Scientist: The target is the Rho-binding antiterminator from Piscirickettsiaceae: MPIACDLYSQLELAAMRGQTVELYANNDLRYRGPISTLATEKGKEYLVTPEQQKIPLEEIDRIETLN

The starting nanobody, numbered sequentially along its chain, is: QVQLQESGGGLEQAGDSLRLSCAASGLTDSTYPAGWFRQAPGKEREFVAYISDDGSTTYYTNSVKGRFTISRDNAKNTVYLQMNSLKPEDTAVYYCARFGPRYQGDDSRLTIYWGQGTQVTVSS

Backbone model:
């Protein structure tokens, strides 16, 4: 399931604010940490970490911002 | 090379209105999200307003809701902040921020660009 547009907008804002985020899929924590940037590759969206890992945003249905 | 230029800051009295502009240059595509942030002396930079790439989604910090409006004109690569009912606590340097390609012609990864800031001062 692609990430909902409003959730993606919240991630864009969190990146601008320099916030740490938690990404959930069906209550499973898929990532907790900072955002280096966002990326799209082959039509799929990713969160890029400072360590340059790509966290897929597919299936993410809840985001929490810490701060 | 993407550059952001804020303009429109100044000295105002409480209750007045002011419109800030943020023009982007060096973009071949004007469809990226943008925002306004502000920093008062001795305080951390804080979020003010966000607008999505097509303008359909906006967010505001609580202290400016109903008074400030973010908008954009993508044909001009410009984002605006209309500030009505100004208060002394709105005094700050206002910065625009915008996503854009990290490398020209490569939008698979984005970065955040910041302007130099424009001063807004509101006296009581």
């Amino acid at each position: 399931m692609p990430i909902a547009c409003d959730l993606y907008s919240q991630l864009e804002l969190a990146a601008m604010r320099g916030q740490t985020v938690e990404l959930y899929a069906n209550n499973d924590l898929r990532y907790r940490g900072p955002i280096s940037t966002l990326a799209t590759e082959k039509g799929k969206e990713y969160l890029v970490t400072p360590e340059q890992q790509k966290i897929p945003l597919e299936e993410i249905d809840r985001i929490e911002t810490l701060n | 090379q993407v550059q952001l230029q804020e303009s429109g800051g100044g000295l105002e009295q409480a209750g007045d209105s002011l419109r800030l502009s943020c023009a982007a240059s060096g973009l071949t595509d004007s469809t990226y999200p943008a925002g306004w942030f502000r920093q008062a002396p001795g305080k951390e930079r804080e979020f003010v307003a966000y607008i999505s790439d097509d303008g359909s989604t906006t967010y505001y910090t609580n202290s400016v809701k109903g008074r400030f409006t973010i908008s954009r004109d993508n044909a001009k690569n410009t984002v605006y902040l209309q500030m009505n009912s100004l208060k002394p606590e709105d005094t700050a340097v206002y910065y625009c921020a915008r996503f854009g390609p990290r490398y020209q012609g490569d939008d698979s990864r984005l970065t955040i660009y910041w302007g130099q800031g424009t001063q807004v001062t509101v006296s009581s």

Colleague: All the structures and binding effects we discuss are computed predictions rather than measurements.

Scientist: What happens with Phe99Leu and Ile112Arg in the binder's CDR3?

Colleague: That design is predicted to bind far worse than the start, which remains our reference. Phe99 rests on target Glu12 and Met16, and Ile112 on target Ala15 and Met16. A charge may be unwelcome on that largely nonpolar patch, but the design has no reliable pose to show it.

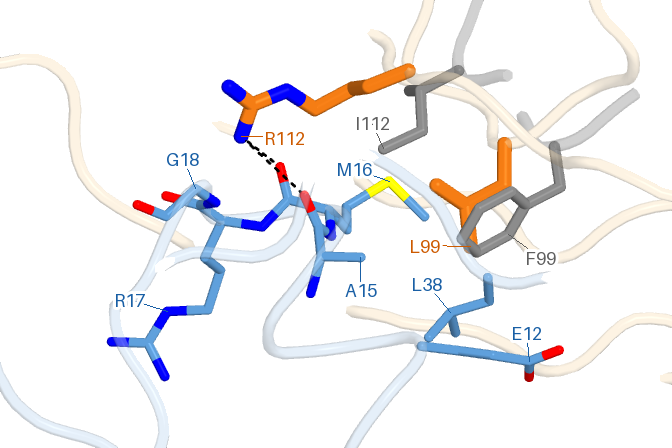
Phe99Leu and Ile112Arg near target Glu12, Ala15 and Met16, with old side chains gray, new ones orange and target residues blue. Throughout, dashed lines are the polar contacts of just the one model drawn; the text counts only contacts that most of the models share.

Scientist: And Asp29Phe in CDR1?

Colleague: Predicted binding is worse. Asp29 has no consistent target contact, and the edited binder cannot be placed with confidence, so contacts don't explain it.

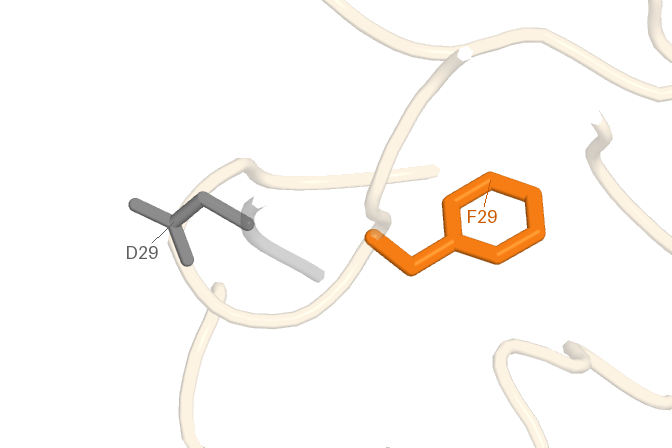
Asp29Phe laid onto the reference pose, with no target residue close enough to draw.

Scientist: What about Pro33Asn in CDR1 with Phe99Arg?

Colleague: It is predicted to bind worse. Both original rings lie against target Glu12, and Phe99 also covers target Met16. Polar replacements may sacrifice that packing, although the resulting pose is uncertain.

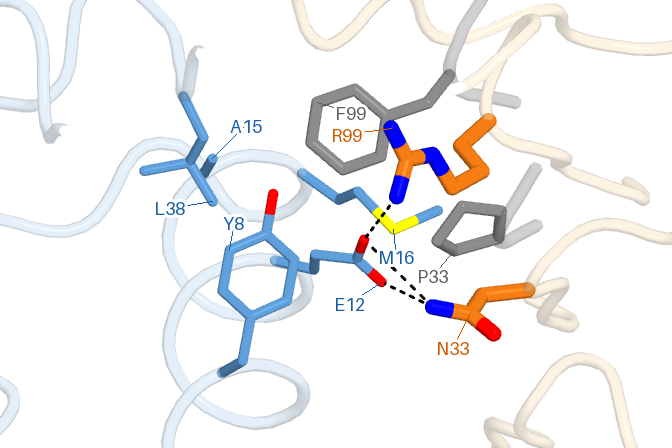
Pro33Asn and Phe99Arg near target Glu12, Ala15 and Met16.

Scientist: How does Tyr50Ile in CDR2 fare?

Colleague: It is predicted to bind better and becomes the reference. Tyrosine hydrogen-bonds to target Ser9 and Glu12, whereas isoleucine packs against target Met16 and Arg17. Binder Pro33 and Ser52 now reach target Leu13, while framework residues Phe37 and Phe47 lose target Arg17. The smaller, nonpolar side chain may let the binder settle differently on this helix.

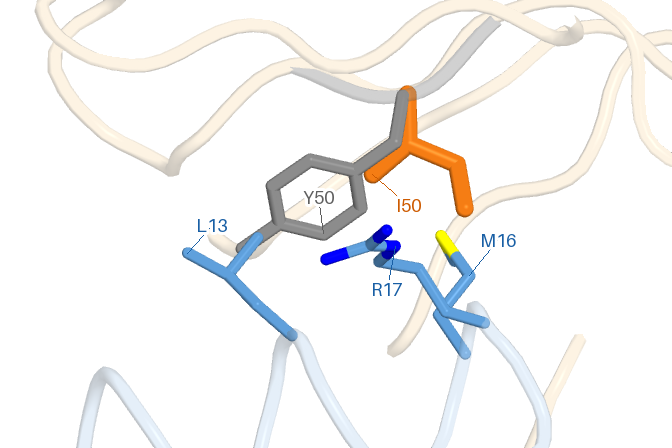
Tyr50Ile with target Leu13, Met16 and Arg17, the old binder laid onto the new pose.

Scientist: What do Pro33Ala and Ile112Leu do together?

Colleague: They make predicted binding far worse. Pro33 touches target Glu12 and Leu13, while Ile112 now has no stable contact. Losing the proline ring is a plausible cause, but no dependable pose emerges and this design cannot separate the edits.

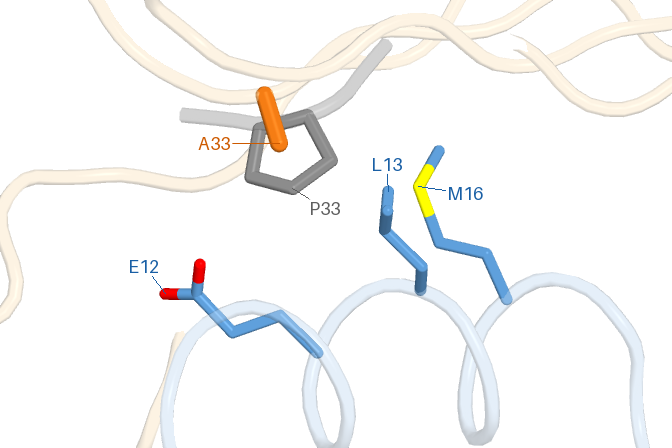
Pro33Ala with target Glu12, Leu13 and Met16.

Scientist: And Arg102Glu in CDR3?

Colleague: Predicted binding is about the same, so the reference keeps arginine. Neither side chain steadily engages the target, which may be why reversing the charge matters little.

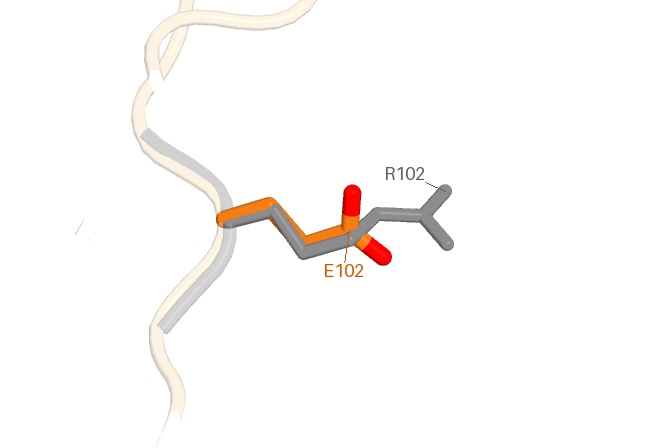
Arg102Glu, with no target residue near enough to show.

Scientist: What about Pro33Ala alone?

Colleague: It is predicted to bind far worse. Alanine only grazes target Glu12 and misses Leu13. The pose shifts: binder Ser52 leaves target Leu13, and binder Arg102 forms a salt bridge with target Glu45. Proline's rigid ring probably helps seat the binder on the helix.

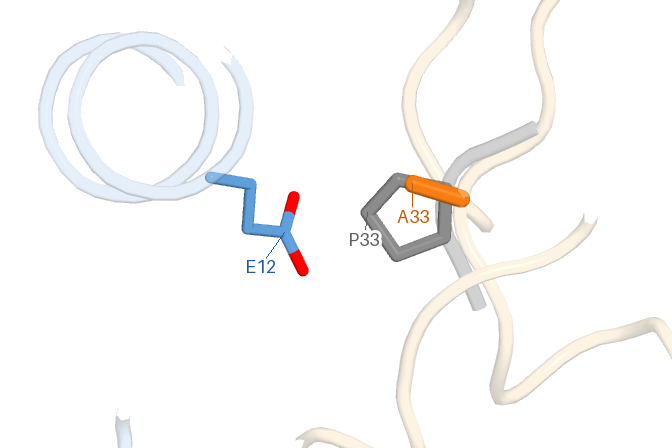
Pro33Ala with target Glu12, the old binder laid onto the new pose.

Scientist: How about Tyr32Gly in CDR1 with the reversal Ile50Tyr?

Colleague: The prediction is far worse binding. Glycine loses a faint contact with target Glu12, and position 50 trades target Met16 and Arg17 for Leu13. The binder moves, taking Pro33 off the helix. That lost packing may be the cost, and either edit could be responsible.

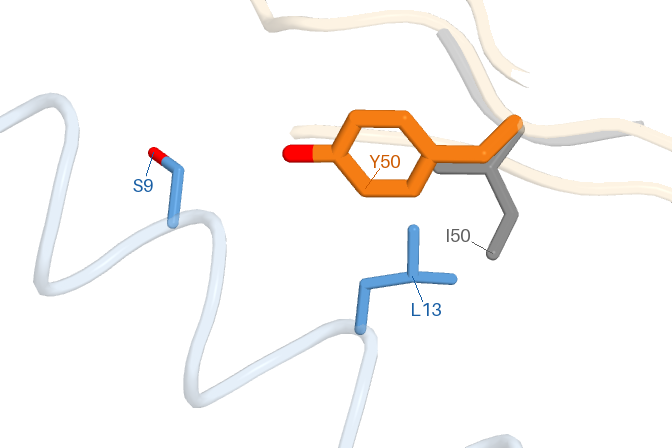
Ile50Tyr with target Ser9 and Leu13, the old binder laid onto the new pose.

Scientist: And Tyr32Arg?

Colleague: This design is also predicted to bind far worse. Arginine makes a salt bridge with target Glu12, which tyrosine only brushes, but binder Pro33 loses that glutamate and binder Ser52 loses target Leu13. The charge pair apparently cannot repay the disturbed packing.

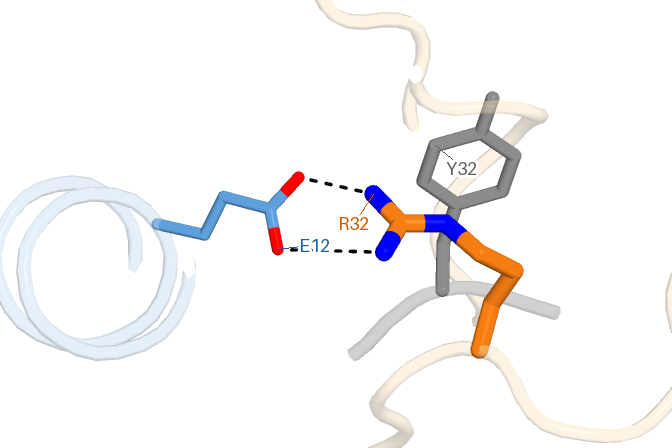
Tyr32Arg with target Glu12.

Scientist: What comes of Phe99Leu with Ile112Leu?

Colleague: The pair is predicted to bind better, and both join the reference. Leu99 keeps target Glu12 and Met16 while giving up Ala15, and Leu112 gains target Met16. Binder Asp53 also no longer sits near the like-charged target Glu12. Leucines plausibly suit methionine's flexible, nonpolar side chain, though neither edit is isolated.

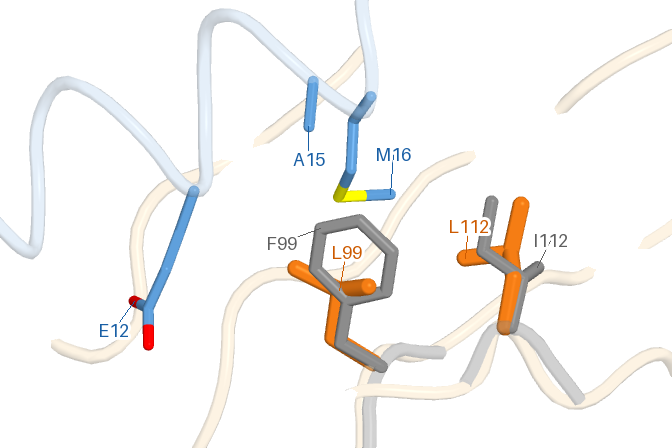
Phe99Leu and Ile112Leu with target Glu12, Ala15 and Met16.

Scientist: What about Ala34Leu in CDR1 and Thr57Ile in CDR2?

Colleague: Predicted binding is far worse. Position 34 still scarcely reaches target Met16, and position 57 still lies on target Leu13, but binder Pro33 loses target Glu12. Extra bulk next to the proline may unsettle it, though the edits act together here.

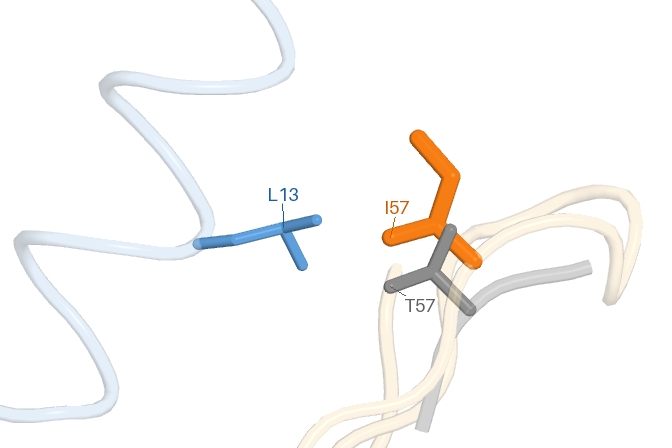
Thr57Ile with target Leu13.

Scientist: And Ile51Met in CDR2 with Arg109Tyr in CDR3?

Colleague: This one is predicted to bind better and takes over as the reference. Arg109 contacts target Thr37, Val48 and Gln52. Tyrosine instead lies against target Ala39 and Glu41, hydrogen-bonding to the glutamate, and binder Ile50 gains target Leu13. Position 51 hardly meets the target either way, so tyrosine's ring and hydroxyl offer a likely but unproven explanation.

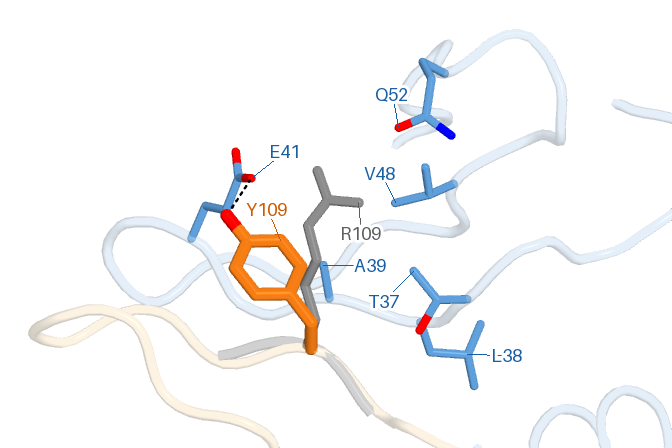
Arg109Tyr with target Thr37, Ala39, Glu41, Val48 and Gln52.

Scientist: How do Gly35Tyr in CDR1 and Leu110Trp in CDR3 fare?

Colleague: The design is predicted to bind far worse. In the reference, Gly35 just skims target Met16, while Leu110 packs against target Glu12 and Leu38 and pairs its backbone with Leu38. Either large ring could crowd the interface, but there is no trustworthy pose to check.

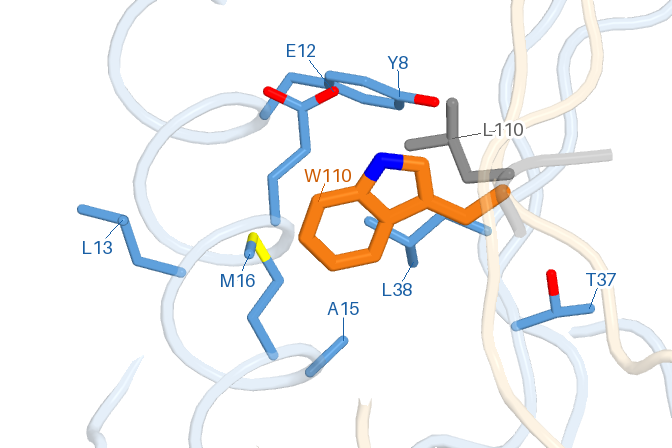
Leu110Trp with target Glu12, Met16, Thr37 and Leu38.

Scientist: What about Thr57Ile with Ser108Arg in CDR3?

Colleague: Predicted binding is better, and the reference takes both. Arginine keeps serine's backbone hydrogen bond with target Thr40, adding hydrogen bonds to target Tyr8 and Thr40 and a salt bridge with target Glu45. Its length and charge seem well matched to this polar site. Ile57 stays on target Leu13 and may contribute too, which makes Ala34Leu the likelier cause of the earlier setback.

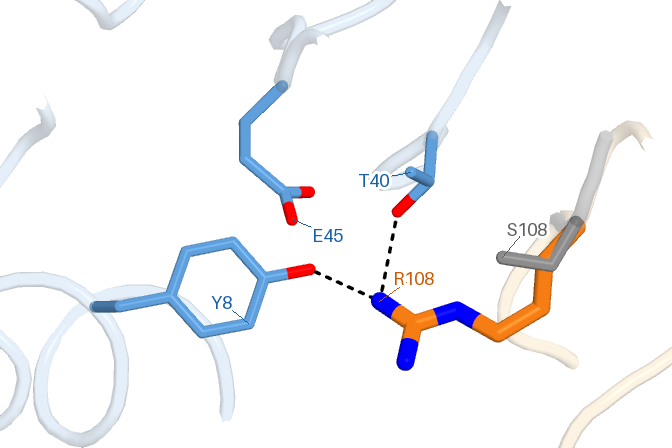
Ser108Arg with target Tyr8, Thr40 and Glu45.

Scientist: What happens with Ile50Tyr and Arg108Ser?

Colleague: That design is predicted to bind worse. Tyrosine regains its hydrogen bonds to target Ser9 and Glu12, but serine loses target Tyr8 and Glu45, and binder Ile57 leaves target Leu13. The losses appear to outweigh the recovered bonds.

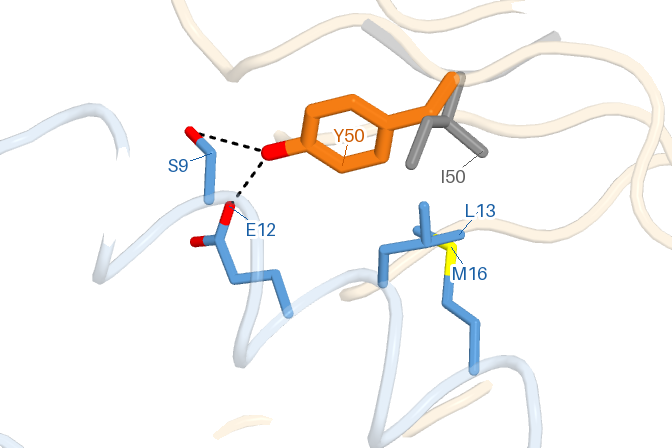
Ile50Tyr with target Ser9, Glu12, Leu13 and Met16, the old binder laid onto the new pose.

Scientist: And Arg108Ser with Tyr109Arg?

Colleague: Far worse binding is predicted. Position 108 leaves target Tyr8, Thr40 and Glu45 for Thr37. Position 109 abandons target Ala39 and Glu41, and its backbone bonds to target Thr37 and Leu38. This suggests that CDR3 slips along the target strand when both side chains change.

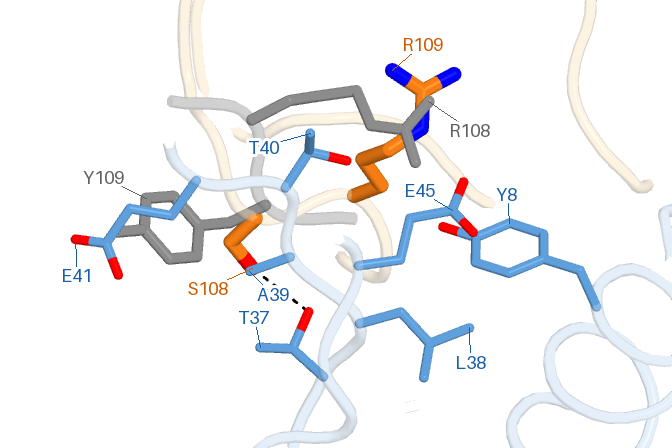
Arg108Ser and Tyr109Arg with target Tyr8, Thr37 through Glu41, and Glu45.

Scientist: How about Ile57Gln with Tyr109Lys?

Colleague: It is predicted to bind worse, so the reference stands. Glutamine still touches target Leu13, but lysine rests on target Thr37, giving up tyrosine's contacts with target Ala39 and Glu41. A positive charge seems a poor substitute for the ring, although the more polar residue at 57 may also cost something.

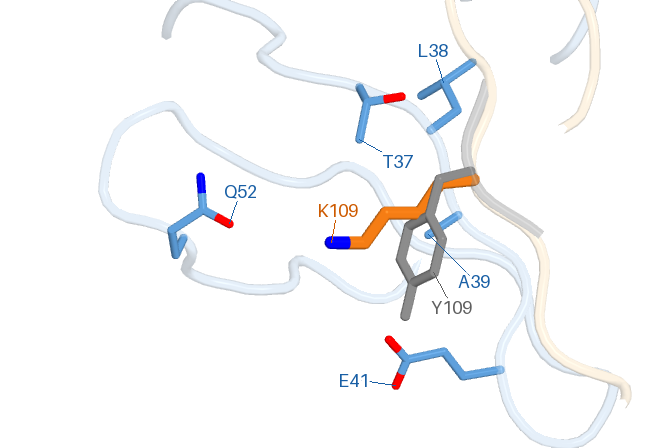
Tyr109Lys with target Thr37, Ala39 and Glu41.

Scientist: Which design is best overall?

Colleague: The one carrying Tyr50Ile, Ile51Met, Thr57Ile, Phe99Leu, Ser108Arg, Arg109Tyr and Ile112Leu. It is predicted to bind far better than the start, with a confidently modelled interface. Its sequence is: QVQLQESGGGLEQAGDSLRLSCAASGLTDSTYPAGWFRQAPGKEREFVAIMSDDGSITYYTNSVKGRFTISRDNAKNTVYLQMNSLKPEDTAVYYCARLGPRYQGDDRYLTLYWGQGTQVTVSS

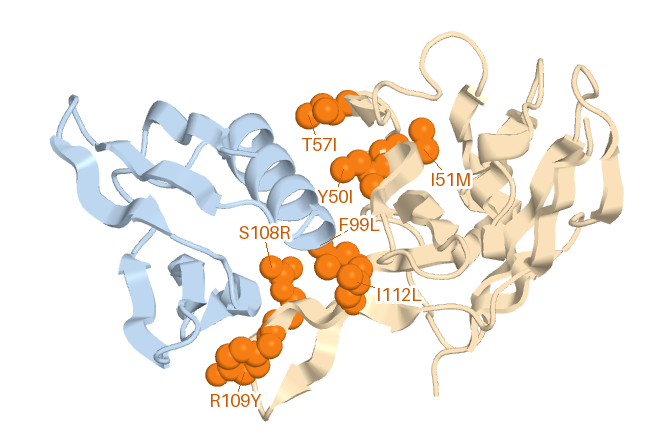
The final complex, with the target pale blue, the binder pale orange and side chains that differ from the start as orange spheres.

Scientist: So what does this target want from a binder?

Colleague: The predictions favor mostly nonpolar packing over target Glu12, Leu13, Met16 and Arg17 on the helix. That means proline at binder position 33 and aliphatic side chains at 50, 57, 99 and 112, supported by Phe47 and Tyr59. Along the target strand, they favor backbone pairing through binder positions 108 and 110, with Arg108 reaching target Glu45, Tyr109 against target Ala39 and Glu41, and Leu110 on target Leu38.

They disfavor replacing binder Pro33, or introducing arginine at 32 or phenylalanine at 29. On the evidence of paired edits only, they also disfavor arginine at 99 or 112, a positive charge at 109, and added bulk at 34, 35 or 110. A new salt bridge appears worthwhile only when the packing around the helix survives.